# Reshaping a minibinder for a RatA family toxin

The target was a type II toxin-antitoxin system RatA family toxin from Pseudomonadota.

Target sequence: MIVLDRSALVAHSAHEMYALVADVESYPQFLPWCDRAVVSVREPGRTVATLHINFRGLRKEFTTENLNRPEARIDMKLVSGPFRSLEGSWAFTPLSENTCKVELTLRYQYASRLVEKIAGPAFHGITDSFVDAFVRRADEKFGSA

Starting minibinder sequence: MRRLRREDVKVKFKGIMEINGKPHYVLRVTVELPGYRSIHHYAVPADLSKPEQTVEIPVDESAYLVVKVRRKPDGSYEAESKLRHYR

A model of the two together, with the target as the first chain:
């Protein structure tokens, strides 16, 4: 079991940061490792989405079920992918009207030692940069504070 | 997760952020162990009139950091820390 906990303090509202993270279909526009994002289920509070990953030529897909609590959190659970298990959450905590704390927690196991050896470095790099990529996108879309 | 050691924890000064009109130091604390990574940012109220401030940051149930934020002569900032354990 691998655990990743990340947080960042951002000069954007919880509303803005939630909206960016929840808009999974926009991910290919600003995440260089994401070739495609497809939403197969769109219900109130629930999204099922597939990300097509391309990191330095390594191509993988994974599908998550996301339970969305607007402006507060997104809980993710693996439906399919190169993991034995994956679950996670995003949390958005207002610090002021124009600042918030963004948190990402991931808990996962790769499907095998071979998958870990091949995909592990790529996923480590992706998850290390994940929160920063959304902050950069927020600056582009909503303006720097 | 095993008991944290000094080499497991890093602190970096990330900048100054204004929250509700008041300046805050932003400190990034990284904890890295086999199978575990934690990277958190903390906003600490800043007194910009002081060249140095010390703050305590809990990192888990048993340990906290004593972080010293210091303004260097060239106007840049650095952060240093010591890991402490609760009794």

All structures and binding outcomes described here were predicted by computation, and none was measured in an experiment.

## Around the target's N-terminal strand

The first design changed E to R at position 18 of the binder, and was expected to bind about as well as the starting sequence. Both side chains only grazed the target's T99, so reversing the charge probably mattered little. The starting sequence remained the running best, the base for each new design until one was predicted to beat it.

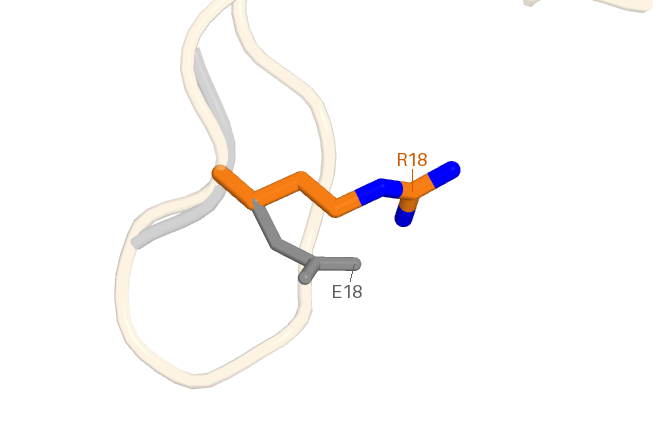
E to R at position 18, with the old side chain gray and the new one orange; target residues, blue in other close-ups, are too distant to appear. Here and below, any dashes link polar atoms that lie close in one sampled model; the text goes by what most predictions agree on, which may be fewer bonds.

Changing H to F at position 40 gave what was expected to be a weaker binder. The histidine had rested against the target's D5, R6 and S7 and hydrogen-bonded to S7. With phenylalanine, the binder could not be placed reliably, perhaps because a larger ring with no polar atoms suited this polar patch poorly.

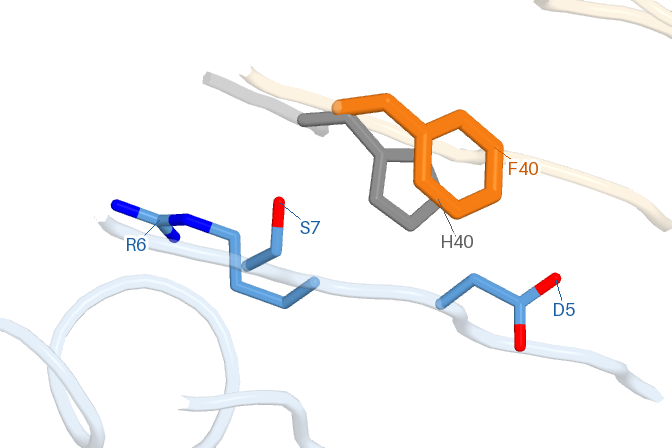
H to F at position 40, with the target's D5, R6 and S7.

With H to V at position 41, predicted binding was essentially unchanged. Valine lost the histidine side chain's hydrogen bond to the backbone of the target's S7. It kept the bond from its own backbone to S7 and lay against S7, A8 and L9, which may have been enough to compensate.

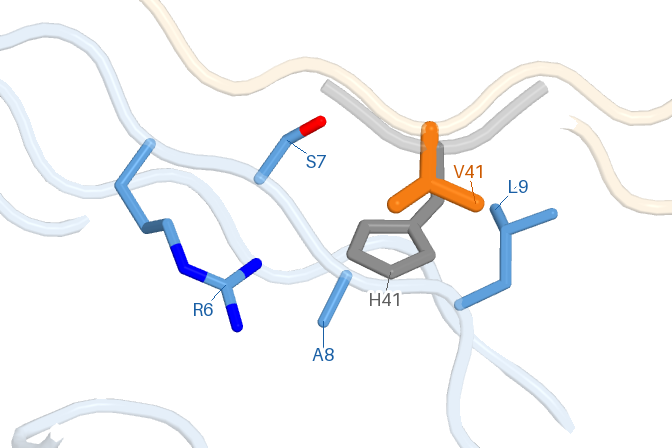
H to V at position 41, beside target residues R6 through L9.

Substituting H to R at position 41 was expected to make neither a stronger nor a weaker binder. Arginine gave up the hydrogen bonds to the target's S7 and the contact with L9, but stayed against A8 and formed a salt bridge with D132. The binder's M17 also reached the target's A11, and the gains seemed to offset the losses.

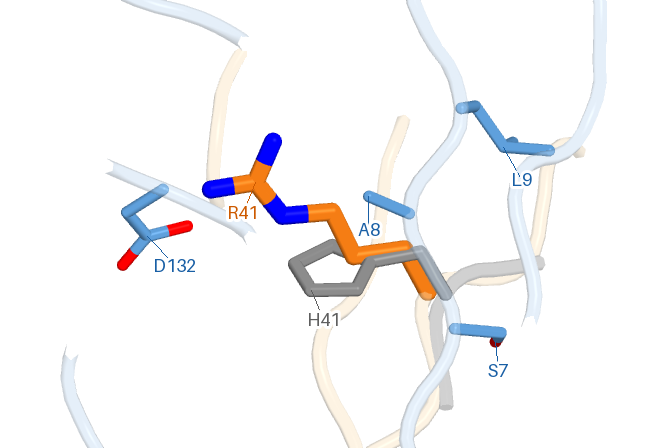
H to R at position 41, with the target's S7, A8, L9 and D132.

The design with R to F at position 37 came out level with the running best in predicted binding. Arginine had made hydrogen bonds to H124 and T127 and a salt bridge with D128, all in a helical part of the target. Phenylalanine lost these but kept the backbone hydrogen bonds to the target's V3 and D5 and the contacts with L4 and H124, suggesting that the side chain's polar links were dispensable.

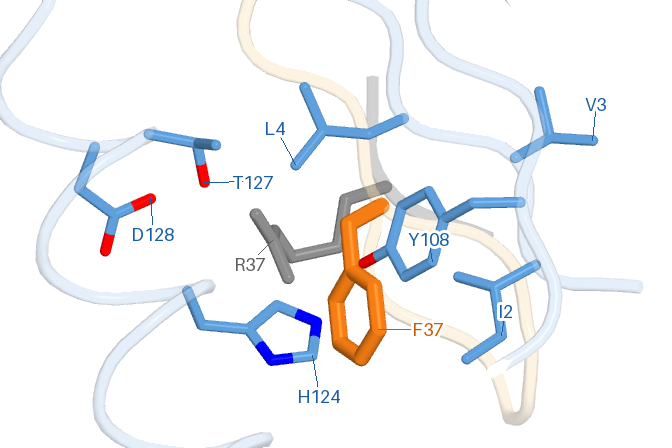
R to F at position 37, near the target's V3, L4, H124, T127 and D128.

After A to Y at position 43, the design was expected to be a far weaker binder. Alanine had only brushed the target's L9, and tyrosine left no dependable model of the complex. There may have been too little room for a large ring, although the contacts did not establish that.

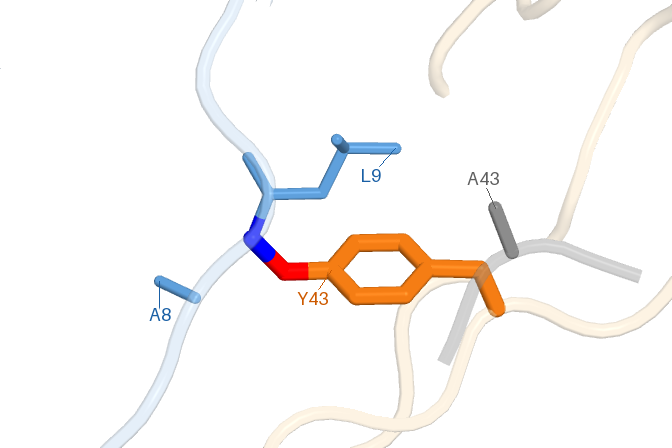
A to Y at position 43, with the target's A8 and L9.

Changing R to K at position 37 made little difference to expected binding. Lysine preserved the positive charge, the salt bridge with the target's D128 and the backbone bonds to V3 and D5. The contacts with the target's L4, H124 and T127 disappeared at no apparent cost.

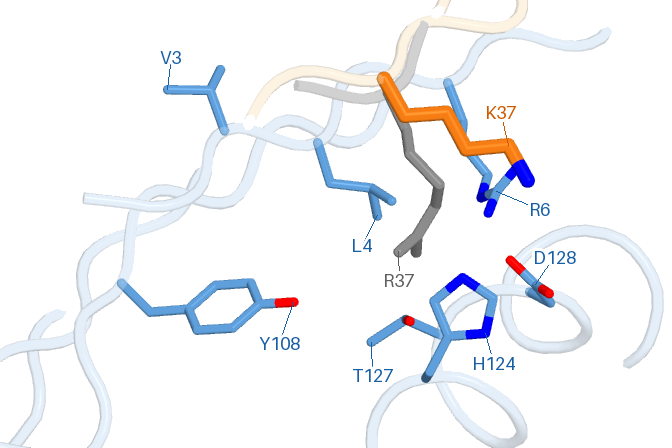
R to K at position 37, near the target's V3, L4, H124 and D128.

With R to P at position 37, the design was again expected to bind about as well as the running best. Proline, which has no backbone NH to donate, lost the bond to the target's V3 along with arginine's side-chain contacts, keeping only the backbone bond to D5. Elsewhere, the binder's N20 settled against the target's S96, while the binder's Y36 lost its hydrogen bond to D5. The contacts did not explain why so much loss was tolerated.

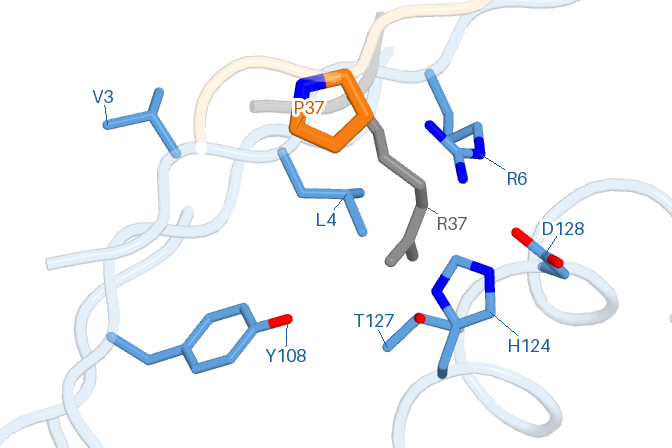
R to P at position 37, near the target's V3, L4, R6 and H124.

The substitution S to I at position 38 left predicted binding about where it was. Neither residue had more than a glancing contact with the target's D5. That aspartate gained a hydrogen bond from the binder's H40 and lost the one from Y36, plausibly an even trade.

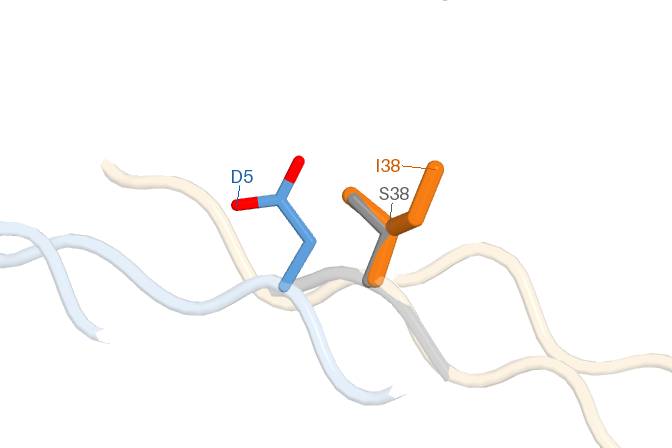
S to I at position 38, beside the target's D5.

## The patch around the target's L9 and L95

A design carrying N to P at position 20 was expected to be a weaker binder. The asparagine sat in a binder loop, just skimming the target's L95 and S96, and the proline version had no reliable bound arrangement. With so little direct contact to lose, the cause may have been proline's restriction of the loop's shape.

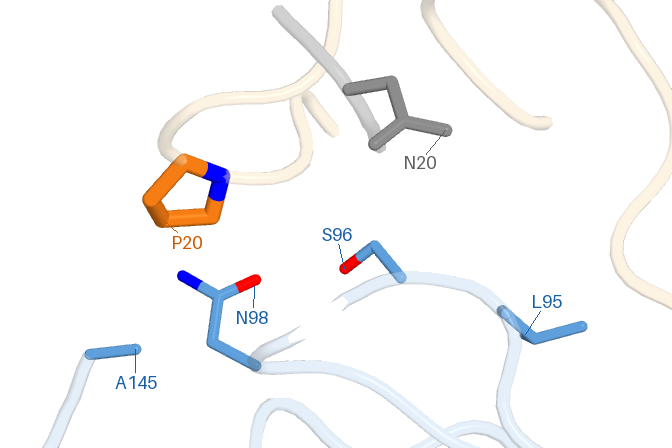
N to P at position 20, laid onto the earlier design's pose, near the target's L95, S96 and N98.

Changing V to Y at position 26 brought no clear shift in expected binding. Valine, on the binder's second strand, had made no consistent contact, whereas tyrosine leaned on the target's L9 and hydrogen-bonded to its backbone. However, the binder's I19 lost contact with the target's L95, possibly cancelling the gain.

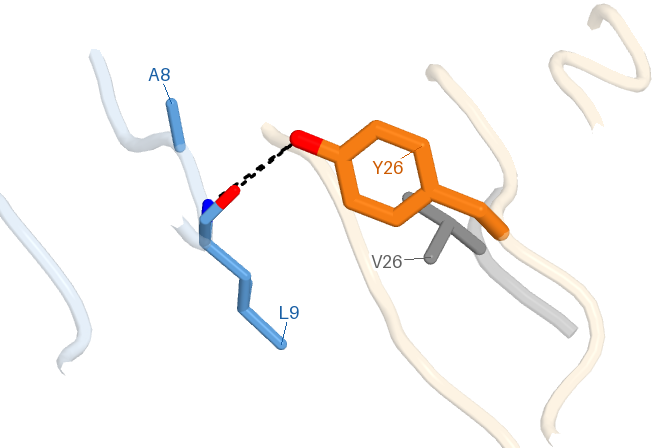
V to Y at position 26, with the target's A8 and L9.

## The paired strands and their surroundings

With Y to F at position 36, the design was expected to be a comparable binder. Removing the hydroxyl ended the hydrogen bond to the target's D5, while the ring stayed against V3. That hydrogen bond therefore appeared to contribute little.

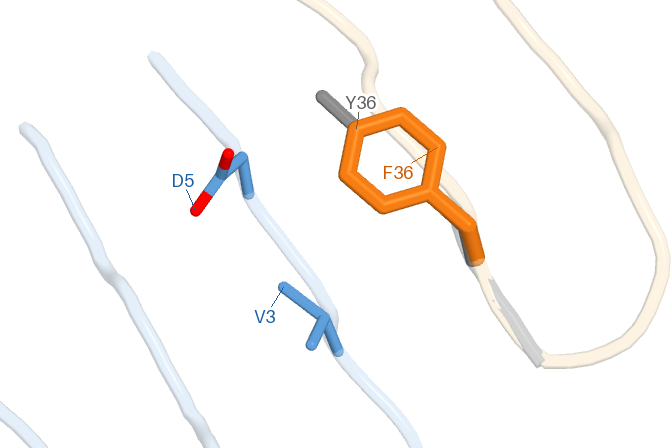
Y to F at position 36, with the target's V3 and D5.

Changing H to N at position 40 produced what was expected to be a far stronger binder, and it became the running best. Asparagine kept a hydrogen bond to the target's S7 but shed the ring's close packing against D5, R6 and S7, and the binder's Y36 now rested against D5. Given the setback with phenylalanine, a plausible reading was that a compact polar side chain let the strands meet more comfortably than a ring did. The contacts alone did not account for the size of the gain.

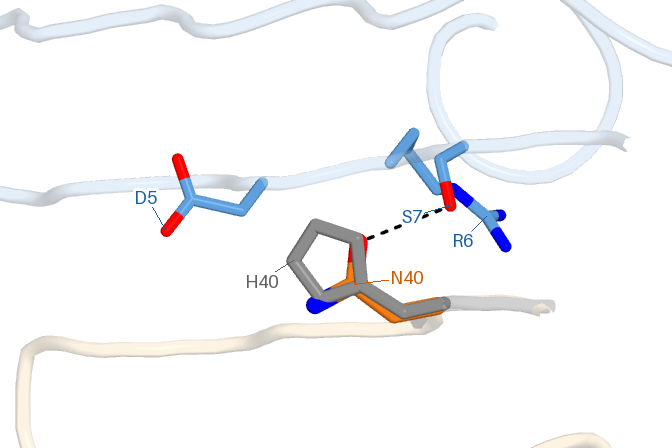
H to N at position 40, with the target's D5, R6 and S7.

With N40 carried forward, H to Y at position 41 was expected to roughly match the new running best. Tyrosine covered the target's A8 and L9 as histidine had. It lost the side-chain bond to the backbone of S7, but its own backbone bonded to both S7 and the target's K101, perhaps making up the difference.

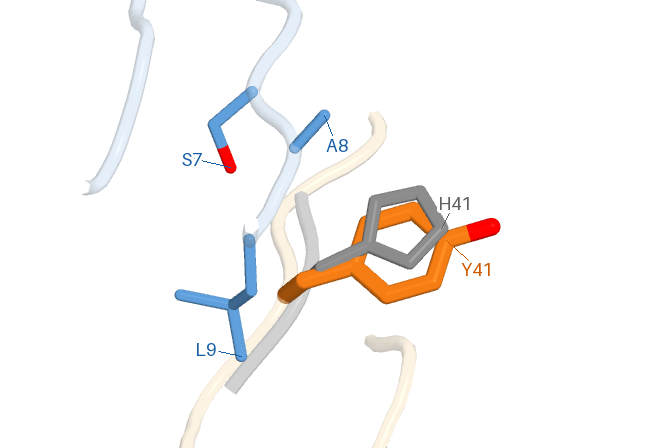
H to Y at position 41, with the target's S7, A8 and L9.

The design with I to K at position 19 was expected to be a far weaker binder. Isoleucine had made a hydrophobic contact with the target's L95, and with lysine no trustworthy placement emerged. Since the Y26 design had lost that contact without penalty, the trouble may have come from putting a charge beside the leucine or disturbing the binder's own strand.

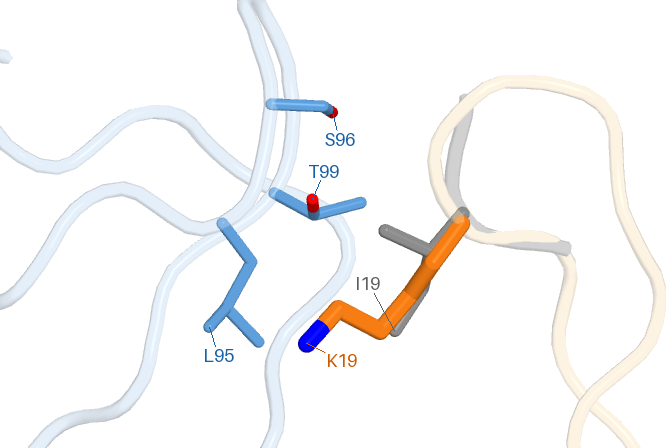
I to K at position 19, laid onto the earlier design's pose, with the target's L95, S96 and T99.

After H to E at position 41, the design was expected to be a stronger binder and took over as the running best. Glutamate kept the backbone bond to the target's S7 and the contacts with A8 and L9, while its side chain bonded to the backbone of L9 instead of S7. A carboxylate is a good partner for a backbone NH, which may have set it apart from valine, arginine and tyrosine.

Other shifts could also have contributed. The binder's N40 gained a bond to the backbone of the target's S7, and the binder's R28 formed a salt bridge with the target's D132. Against that, R28 came close to the target's similarly charged R6, and the binder's Y36 no longer rested against the target's D5.

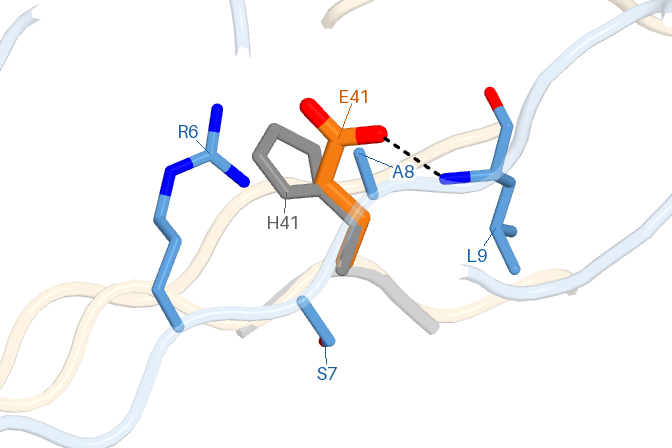
H to E at position 41, beside target residues R6 through L9.

Built on N40 and E41, the design with S to A at position 38 was expected to bind about equally well. Alanine, like serine, made only marginal contact with the target's D5, suggesting that the hydroxyl was unimportant. The running best kept its serine.

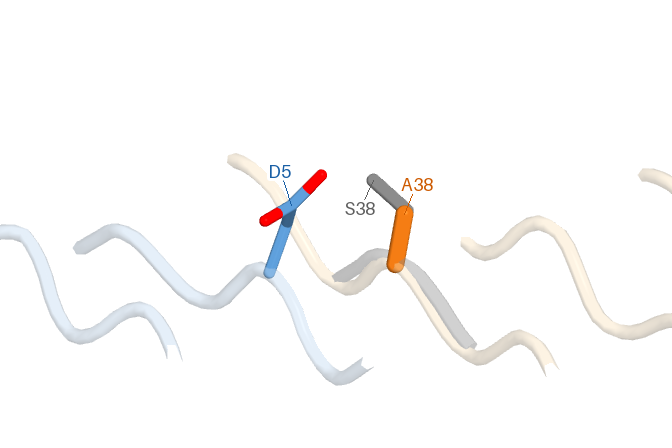
S to A at position 38, beside the target's D5.

Changing M to L at position 1 of the binder had no appreciable effect on predicted binding and was not carried forward. Neither residue at this end of the chain made lasting contact with the target.

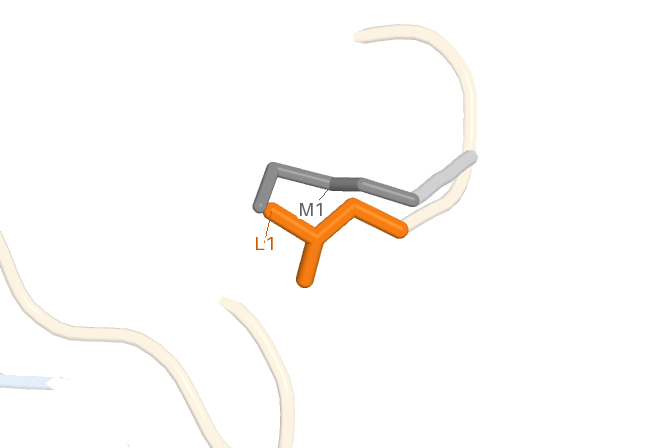
M to L at position 1, with no target residue near enough to be drawn.

## The interface as a whole

The best design overall combined H to N at position 40 with H to E at position 41. It was expected to be a far stronger binder than the start, and its interface was modelled with confidence.

Final sequence: MRRLRREDVKVKFKGIMEINGKPHYVLRVTVELPGYRSINEYAVPADLSKPEQTVEIPVDESAYLVVKVRRKPDGSYEAESKLRHYR

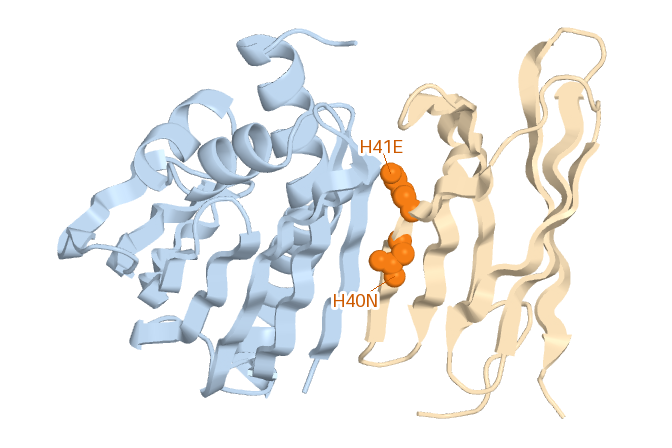
The final complex, with the target pale blue, the binder pale orange and the substituted side chains N40 and E41 as orange spheres.

The predictions favored a binder that paired with the target's N-terminal strand, using the backbones of G35, R37 and I39 to hydrogen-bond with the target's V3, D5 and S7. Side chains at binder positions 36 to 38 tolerated every substitution tried. Position 40 did best with a compact polar residue, asparagine, bonding to the target's S7. Position 41 accepted several residues but did best with glutamate, tested only alongside N40, which reached the backbone of the target's L9.

Beside the paired strands, the favored design placed hydrophobic M17, V26 and I19 against the target's L9, V10 and L95, and linked its R28 to the target's D132. The predictions argued against phenylalanine at binder position 40 and proline at 20, and most strongly against tyrosine at 43 and lysine at 19, where they favored keeping a small side chain and a hydrophobic one, respectively.